Engineer: The target is an RNA-binding protein from a Clostridiales bacterium, possibly a single domain: MRTIEVGDVVRSTQGRDRGRCFFVLEADARRVTLADGKLRKLASPKRKNRRHVTFVLRPDCPVRDKVLQGRLPIDAEVRKSLAALLAAGDAEG
The starting antibody Fv: VH: EVQLVQSGAEVKKPGSSVKVSCKASGGSFINSGFNWVRQAPGQGLEWMGGIVIILGKTNYAQKFQGRVTITADESTSTAYMELSSLRSEDTAVYFCARWLSSEDGDIDIWGQGTMVTVSS VL: QSVLTQPPSASGTPGLRVTISCSGSSSIFGRYSINWYQHLPGTAPKLLIHSNTIRPSGVPDRFSGSKSGTSASLAISGLQSEDEADYYCAAERSLRVIMVFGGGTKLTVL

Folding the sequences together gives this model.
């Protein structure tokens, strides 16, 4: 299994978020902080245990670039980026 | 147009407090963060603390922990920094700096500075 | 002393290139982005470089930033007399509301 890093897109495997995809904003040894700009907006991101998410992809996109540099994206660009990535069909794989 | 205007110069006595305002115009206030930075005479730039509006998160440099309070008022698009228990070594120019996140690229801007003089 | 170390002064010749260095611990350089600021006495600082290498709109392309290992550099090509100023590196991670400045470098244009 690939180690999940800041800027990755992951899928939740637990709770009411199950099956939904998110960007990883922050990560530590046990947990990840997630946002999708819709259900988990930047104002109230979700911290989840790493074992409750699975890796989807490591995108090449402006949102990932901002997050890697420690800058905050906005909800609209997070939503648009996830929609584009998921529409490509690779996110389900 | 993005602008950042600070309150005017202040002269304070030791032991008192000062509250400097930083009024932002242009762009989304909630998609902003503010840093407070000072420069004492003959010294370099020194970060005091900051706030990220959408996260509701503040943090302070350890040197100022317990004496500085940073707040923001979204209804007036204004950030504030209050420094208490003033000493003569707190004489400095105080700057606010704003970063603004947007889809078309980020904007970073500084206020004009506020001179605070602490003298007996 | 300062978490980020800069030489206290640097000098350059008009029309030529100068670099200003900034170094720090591996923990800072591994976690934080490096920004560069120009500060002219009596004015507000001006952001030249953020996120290690990114030049904001309106900053001339003769300013460039780089970061490698535990060191970062600001390069100024085509040096001009108005570039004489204090230059600061800063380490920043906005998501954590953390920023720290280097001690600054006074650049003289000869």
């Amino acid at each position: 299994m690939r180690t999940i890093e800041v800027g990755d897109v992951v899928r939740s495997t637990q709770g009411r978020d199950r099956g939904r995809c998110f960007f990883v904003l922050e990560a530590d040894a046990r947990r990840v902080t997630l946002a999708d700009g819709k259900l988990r907006k930047l104002a109230s991101p979700k911290r989840k245990n790493r074992r409750h998410v699975t890796f989807v992809l490591r995108p090449d996109c402006p949102v990932r670039d901002k997050v890697l540099q420690g800058r905050l994206p906005i909800d609209a660009e997070v939503r648009k980026s996830l929609a584009a990535l998921l529409a490509a069909g690779d996110a389900e794989g | 147009e993005v602008q950042l205007v600070q309150s005017g110069a202040e002269v304070k006595k030791p032991g008192s407090s000062v509250k400097v305002s930083c009024k932002a115009s242009g762009g989304s206030f909630i998609n902003s963060g503010f840093n407070w930075v000072r420069q004492a005479p003959g010294q370099g730039l020194e970060w005091m603390g900051g706030i990220v509006i959408i996260l509701g998160k503040t943090n302070y440099a350890q040197k100022f922990q317990g004496r500085v309070t940073i707040t923001a008022d979204e209804s007036t698009s204004t950030a504030y920094m209050e420094l208490s228990s003033l000493r003569s070594e707190d004489t400095a120019v105080y700057f606010c700096a704003r970063w603004l996140s947007s889809e078309d690229g980020d904007i970073d801007i500084w206020g004009q500075g506020t001179m605070v003089t602490v003298s007996s | 002393q300062s978490v980020l170390t800069q030489p206290p002064s640097a000098s350059g010749t008009p029309g030529l290139r100068v670099t200003i260095s900034c170094s720090g611990s591996s923990s800072i350089f591994g976690r934080y982005s490096i920004n560069w600021y120009q500060h002219l006495p009596g004015t507000a600082p001006k952001l030249l470089i953020h996120s290690n290498t990114i030049r904001p709109s309106g900053v001339p392309d003769r300013f460039s930033g780089s970061k490698s290992g535990t060191s970062a550099s600001l390069a100024i090509s085509g040096l001009q007399s108005e570039d004489e100023a204090d230059y600061y590196c800063a380490a920043e991670r906005s998501l954590r509301v953390i920023m720290v400045f280097g001690g600054g470098t006074k650049l003289t244009v000869l």
Where is the site?

Analyst: It spans strand residues L25 and E26, loop residues L42 and A43, and the helices and loop from K66 to K80. Antibody residues are tagged HC or LC and numbered sequentially along each chain; untagged residues are the target's. All structures and outcomes here come from computation, not measurement.

Engineer: HC N31 rests on I74, and LC R96 salt-bridges E26. How does HC N31->S with LC R96->K compare with the start?

Analyst: Far behind in predicted binding. No reliable pose emerges, so neither mutation can be singled out.

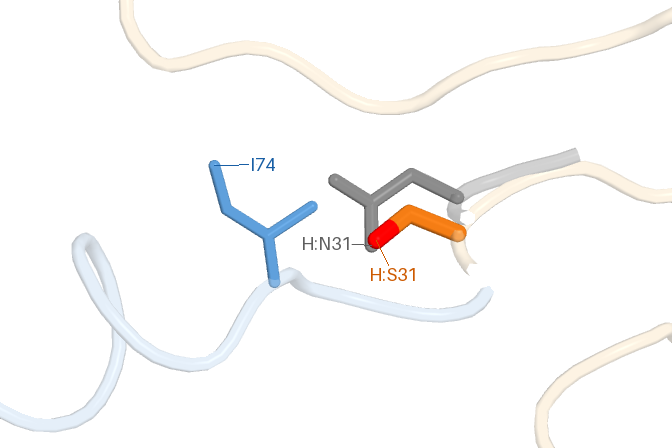
HC N31->S near I74, with the old side chain gray, the new one orange and target residues blue. Here and below, any dashes link polar atoms that lie close in one sampled model; the text counts only contacts that most of the models share.

Engineer: LC R93, in CDR-L3, salt-bridges E26 and touches G70. Does LC R93->Y improve or spoil binding?

Analyst: It greatly improves predicted binding and becomes the best design so far. Tyrosine hydrogen-bonds to E26 and still touches G70. Its ring probably suits the exposed glycine backbone better than a flexible arginine.

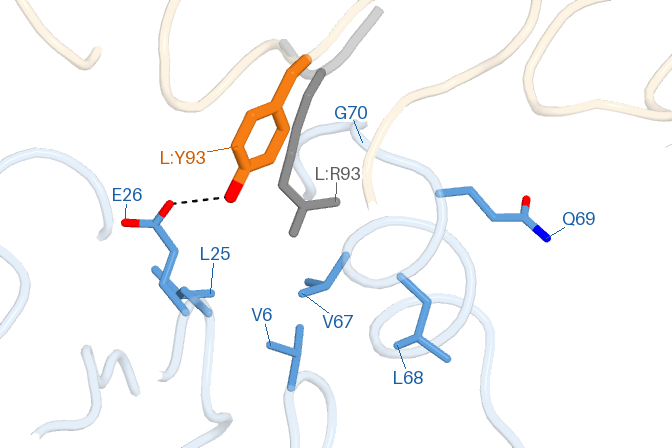
LC R93->Y with E26, Q69 and G70.

Engineer: HC V52 grazes L72, and LC S51 lies against Q69. Do HC V52->E and LC S51->L make a better binder?

Analyst: No, a much worse one is predicted, without a dependable pose. Charge near a leucine or bulk near Q69 could be responsible.

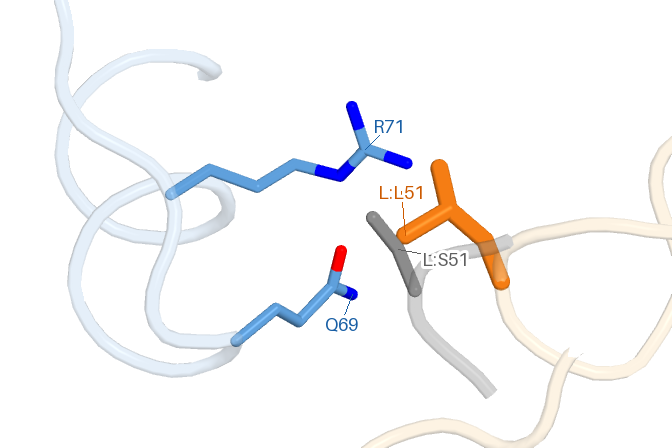
LC S51->L with Q69 and R71.

Engineer: LC S33 shares a backbone hydrogen bond with Q69, which LC S51 also touches. What is the impact of LC S33->T with LC S51->F?

Analyst: Predicted binding strength drops sharply. Phenylalanine still meets Q69, but threonine loses the backbone bond. The larger pair may crowd this loop.

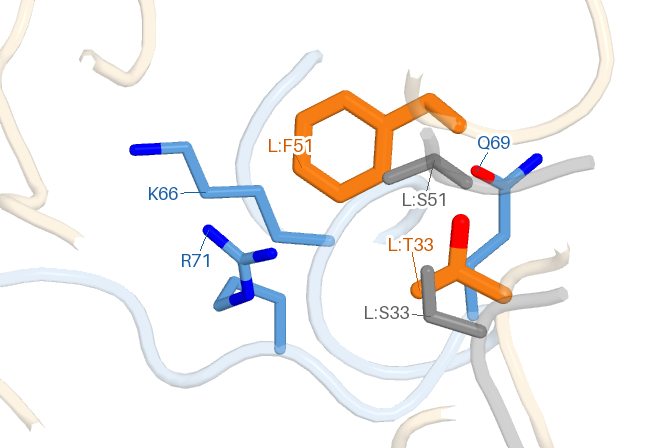
LC S33->T and LC S51->F with K66, Q69 and R71.

Engineer: HC S101 hydrogen-bonds to K66 and the L72 backbone, and LC Y93 to E26. Where does HC S101->N with LC Y93->F stand?

Analyst: Far behind the best design so far, as modelled. Asparagine keeps the L72 bond, but the K66 and E26 bonds vanish, and either loss could matter.

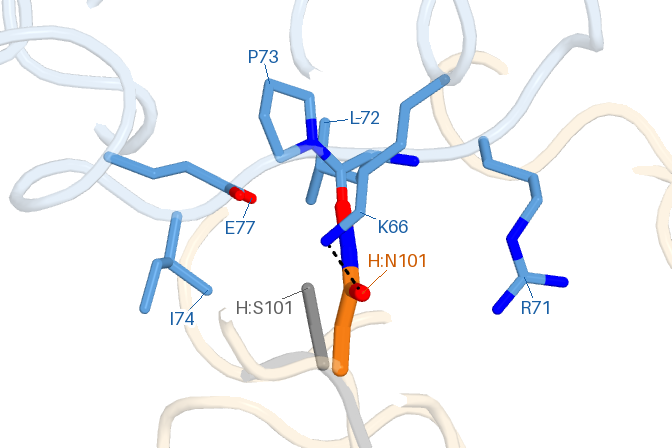
HC S101->N with K66, R71 and L72.

Engineer: Does LC Y93->F alone, removing the hydroxyl that meets E26, help or hurt?

Analyst: It is predicted to hurt. The ring touches Q69 and G70 but cannot hydrogen-bond to E26, suggesting that the hydroxyl contributes beyond the ring's packing.

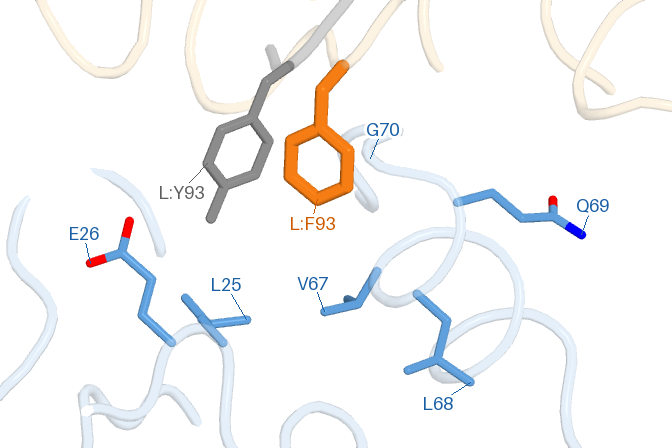
LC Y93->F with E26, Q69 and G70.

Engineer: HC L55, in CDR-H2, sits against L72. Is the HC L55->D variant a better binder?

Analyst: No, it is predicted to be far worse, with no convincing pose. Aspartate probably pays to shed water beside a leucine that offers it no polar partner.

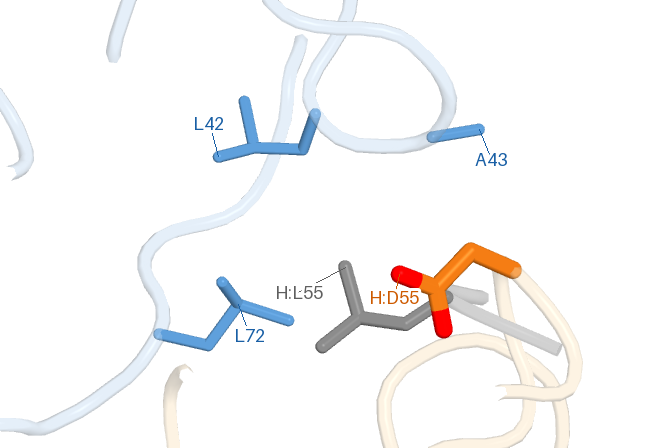
HC L55->D with L42, A43 and L72.

Engineer: HC I54 brushes A43, and LC Y93 contacts E26 and G70. What do HC I54->V and LC Y93->H do?

Analyst: Computed binding strength falls steeply, and the pose is uncertain. Both side chains shorten, so either might fall short of its partner.

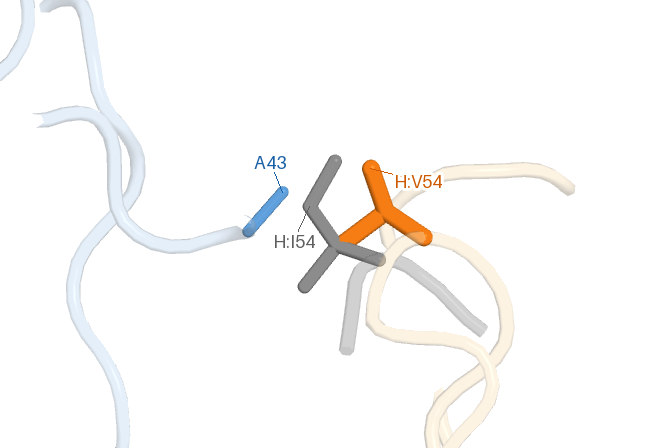
HC I54->V near A43, with the variant overlaid on the earlier design's pose.

Engineer: LC N52 skims Q69, while LC L95 packs against L25, E26 and L72. How does LC N52->A with LC L95->F compare?

Analyst: It comes out ahead in the predictions, and both carry forward. Alanine has no lasting contact; phenylalanine keeps leucine's partners and adds a backbone hydrogen bond with G70. The ring may fill this largely hydrophobic patch better, though neither mutation is tried alone.

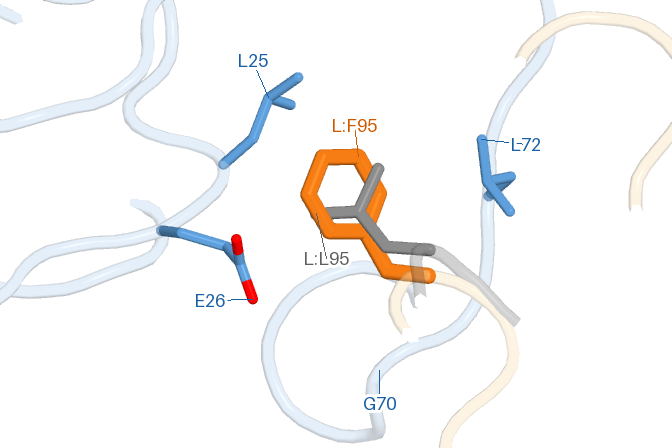
LC L95->F with L25, E26, G70 and L72.

Engineer: HC D108 initially paired with R71 but now has no stable contact. LC R96 salt-bridges E26. Do HC D108->G and LC R96->E improve or spoil binding?

Analyst: They improve predicted binding, giving a new best design so far. Glycine makes no steady contact, and glutamate puts like charge beside E26, so the local contacts don't explain it. Elsewhere, LC S51 gains a hydrogen bond to R71 and LC F95 packs against V67 and G70, while HC S101 loses its K66 bond.

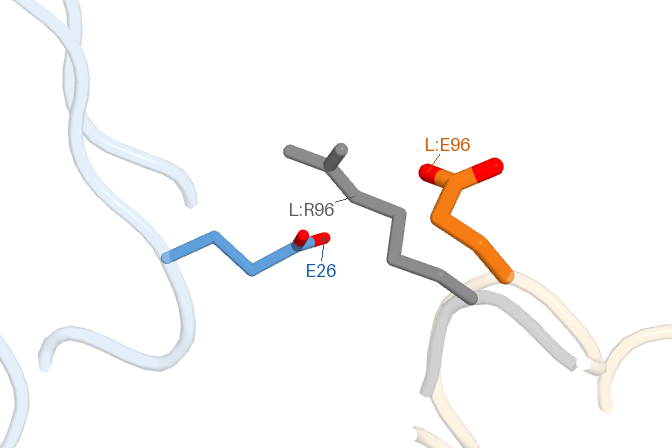
LC R96->E with E26.

Engineer: HC S102, in CDR-H3, hydrogen-bonds to K66 through its backbone. Does HC S102->N make a better binder?

Analyst: No, it is predicted to be about the same, so serine stays. The bond persists, presumably because it needs no particular side chain.

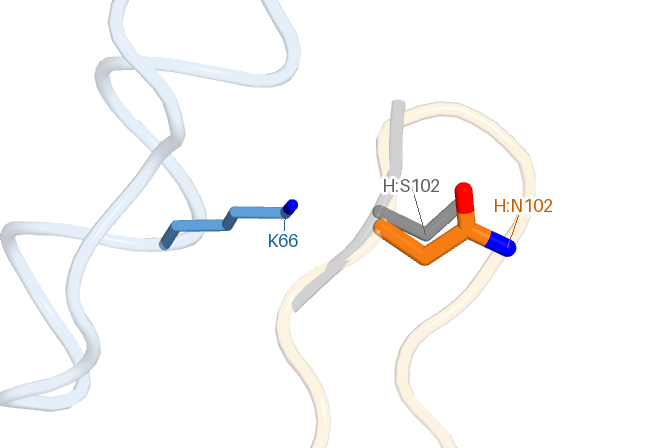
HC S102->N with K66.

Engineer: LC Y93 bonds to E26, and LC F95 nestles among L25, E26, V67 and G70 through L72. What is the impact of LC Y93->W with LC F95->Y?

Analyst: Modelled binding strength decreases. Tryptophan keeps the E26 bond and G70 contact, but tyrosine packs only against E26. Its hydroxyl may suit the hydrophobic patch poorly, or the larger neighbor may displace it.

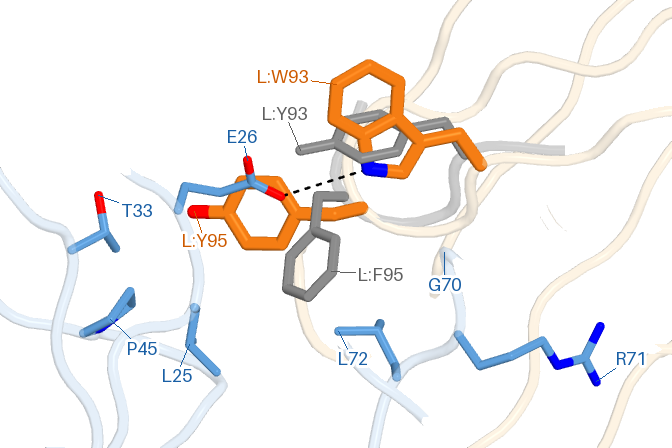
LC Y93->W and LC F95->Y with L25, E26, G70 and L72.

Engineer: LC I34 only grazes Q69. Where does LC I34->L stand?

Analyst: Roughly level in predicted binding, and it isn't kept. Leucine is just as peripheral, which likely explains the indifference.

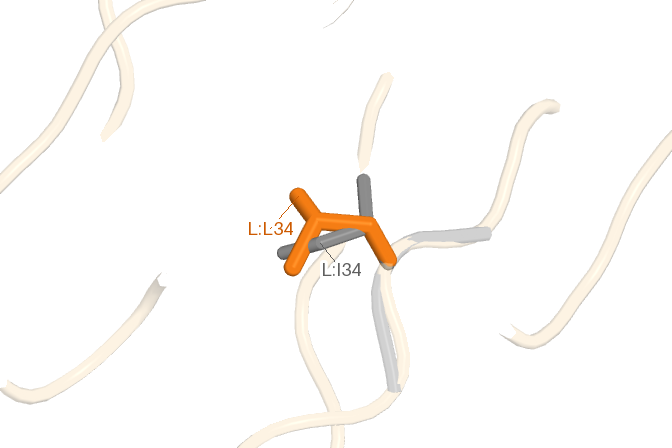
LC I34->L, with no target residue near enough to draw.

Engineer: HC I54 touches A43, while LC S33 has its Q69 backbone bond and leans on R71. Do HC I54->T and LC S33->Y help or hurt?

Analyst: They are predicted to hurt badly. Threonine shifts to L42 and L72, and tyrosine keeps the bond and spreads across Q69 through R71. But LC S51 leaves Q69 and HC S102 loses its K66 bond, so the ring may be wedging its neighbors away.

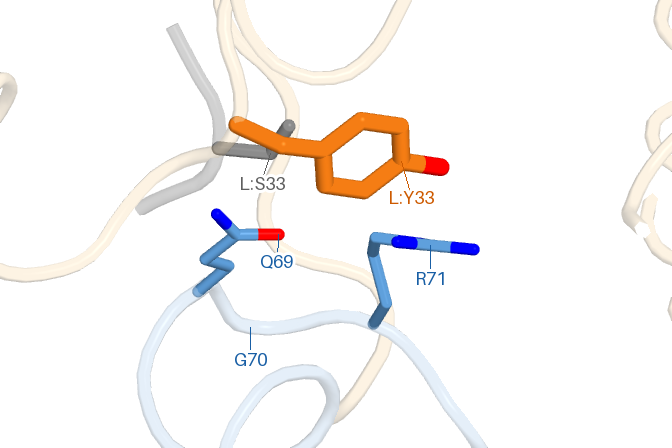
LC S33->Y with Q69, G70 and R71.

Engineer: At that same serine against Q69 and R71, does LC S33->V alone make a better binder?

Analyst: No, a far worse one in the model. The backbone bond survives, but LC S51 loses Q69, and LC Y93 and LC F95 lose E26. Together with the threonine and tyrosine variants, this suggests little room for anything larger than serine.

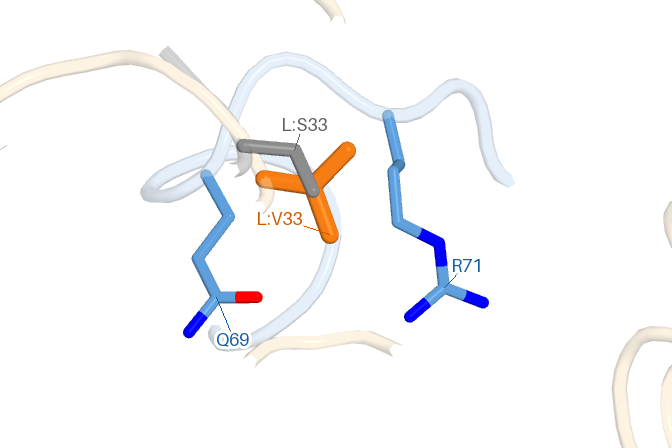
LC S33->V with Q69 and R71.

Engineer: HC E103 packs against I74 and E77 and salt-bridges K80. LC E92 brushes Q69 and G70. What do HC E103->R and LC E92->Q do?

Analyst: Predicted binding strength falls greatly, leaving no trustworthy pose. Both remove negative charge near a site bearing K66, R71 and K80, and arginine might repel K80.

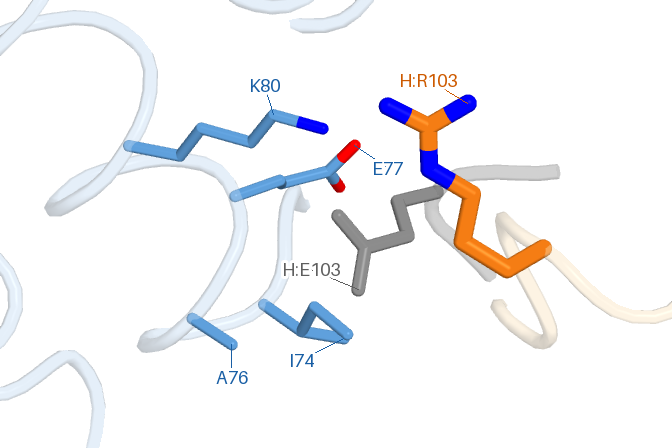
HC E103->R with I74, E77 and K80.

Engineer: HC E103 has those same contacts, and LC S94 shares a backbone bond with G70. How does HC E103->P with LC S94->Q compare?

Analyst: About level in the predictions, so neither is adopted. Proline keeps the packing without the salt bridge. Glutamine retains the G70 bond, touches R71 and L72, and hydrogen-bonds to the L72 backbone. Either the bridge is dispensable or these gains offset it.

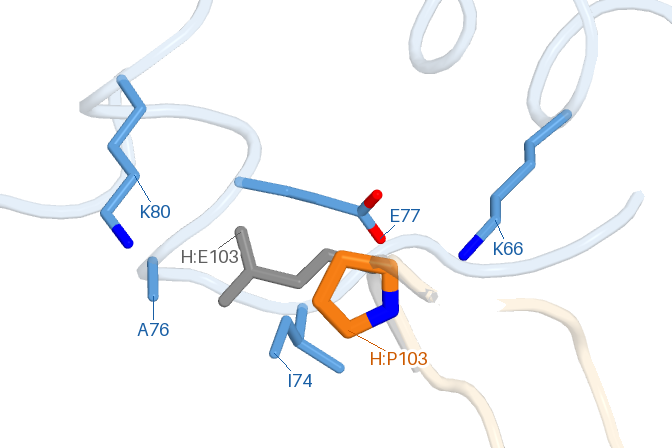
HC E103->P with I74, E77 and K80.

Engineer: HC W99 lies against R71, and LC R31 shares a backbone bond with G70. Do HC W99->D and LC R31->Q improve or spoil binding?

Analyst: They severely spoil predicted binding. Aspartate finds no steady partner, glutamine only skims L68 through G70, and HC S101 and HC S102 lose their hydrogen bonds. Losing the large ring may rearrange CDR-H3, though either mutation could contribute.

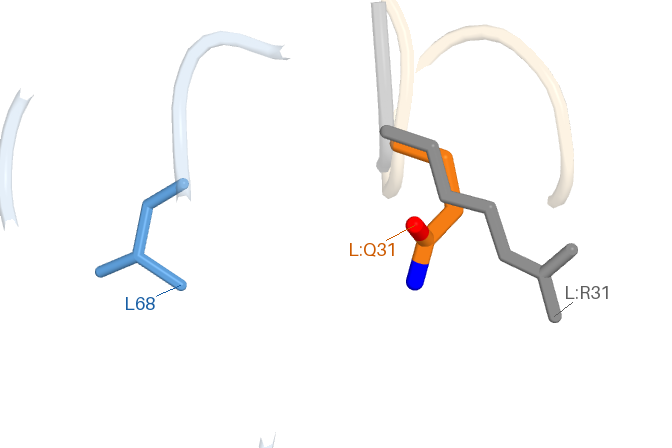
LC R31->Q with L68.

Engineer: Which design is best overall?

Analyst: The one combining HC D108->G with LC N52->A, LC R93->Y, LC L95->F and LC R96->E: VH: EVQLVQSGAEVKKPGSSVKVSCKASGGSFINSGFNWVRQAPGQGLEWMGGIVIILGKTNYAQKFQGRVTITADESTSTAYMELSSLRSEDTAVYFCARWLSSEDGDIGIWGQGTMVTVSS VL: QSVLTQPPSASGTPGLRVTISCSGSSSIFGRYSINWYQHLPGTAPKLLIHSATIRPSGVPDRFSGSKSGTSASLAISGLQSEDEADYYCAAEYSFEVIMVFGGGTKLTVL
It is predicted to bind far better than the start, with a confidently modelled interface.

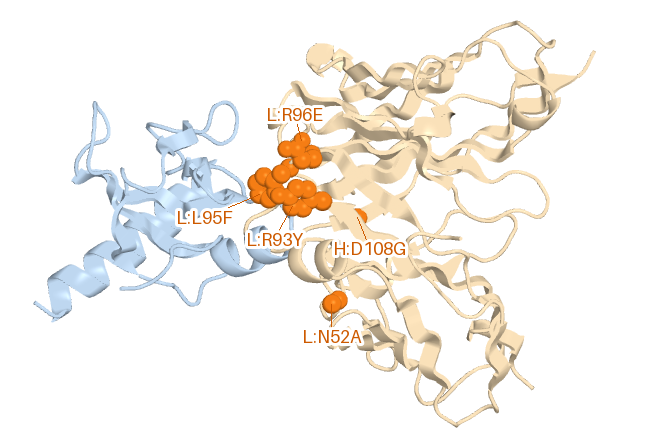
The final complex, target pale blue and binder pale orange, with side chains that differ from the start as orange spheres.

Engineer: What does this target want from a binder?

Analyst: The predictions favor a close fit around Q69 through L72, with backbone hydrogen bonds from LC R31, LC S33 and LC S94. Single mutations support a small serine at LC 33, a ring that hydrogen-bonds to E26 at LC 93, and a hydrophobic side chain against L72 at HC 55. Paired mutations suggest, less firmly, phenylalanine at LC 95, a small residue at LC 51 and tryptophan at HC 99. In CDR-H3, HC S101 holds the L72 backbone and HC D106, never varied, pairs with K66 and R71.

HC 102 and LC 34 tolerate conservative swaps, and LC 96 needs no salt bridge to E26. The predictions argue against bulk beside Q69, negative charge against L72 and, more tentatively, positive charge facing K80.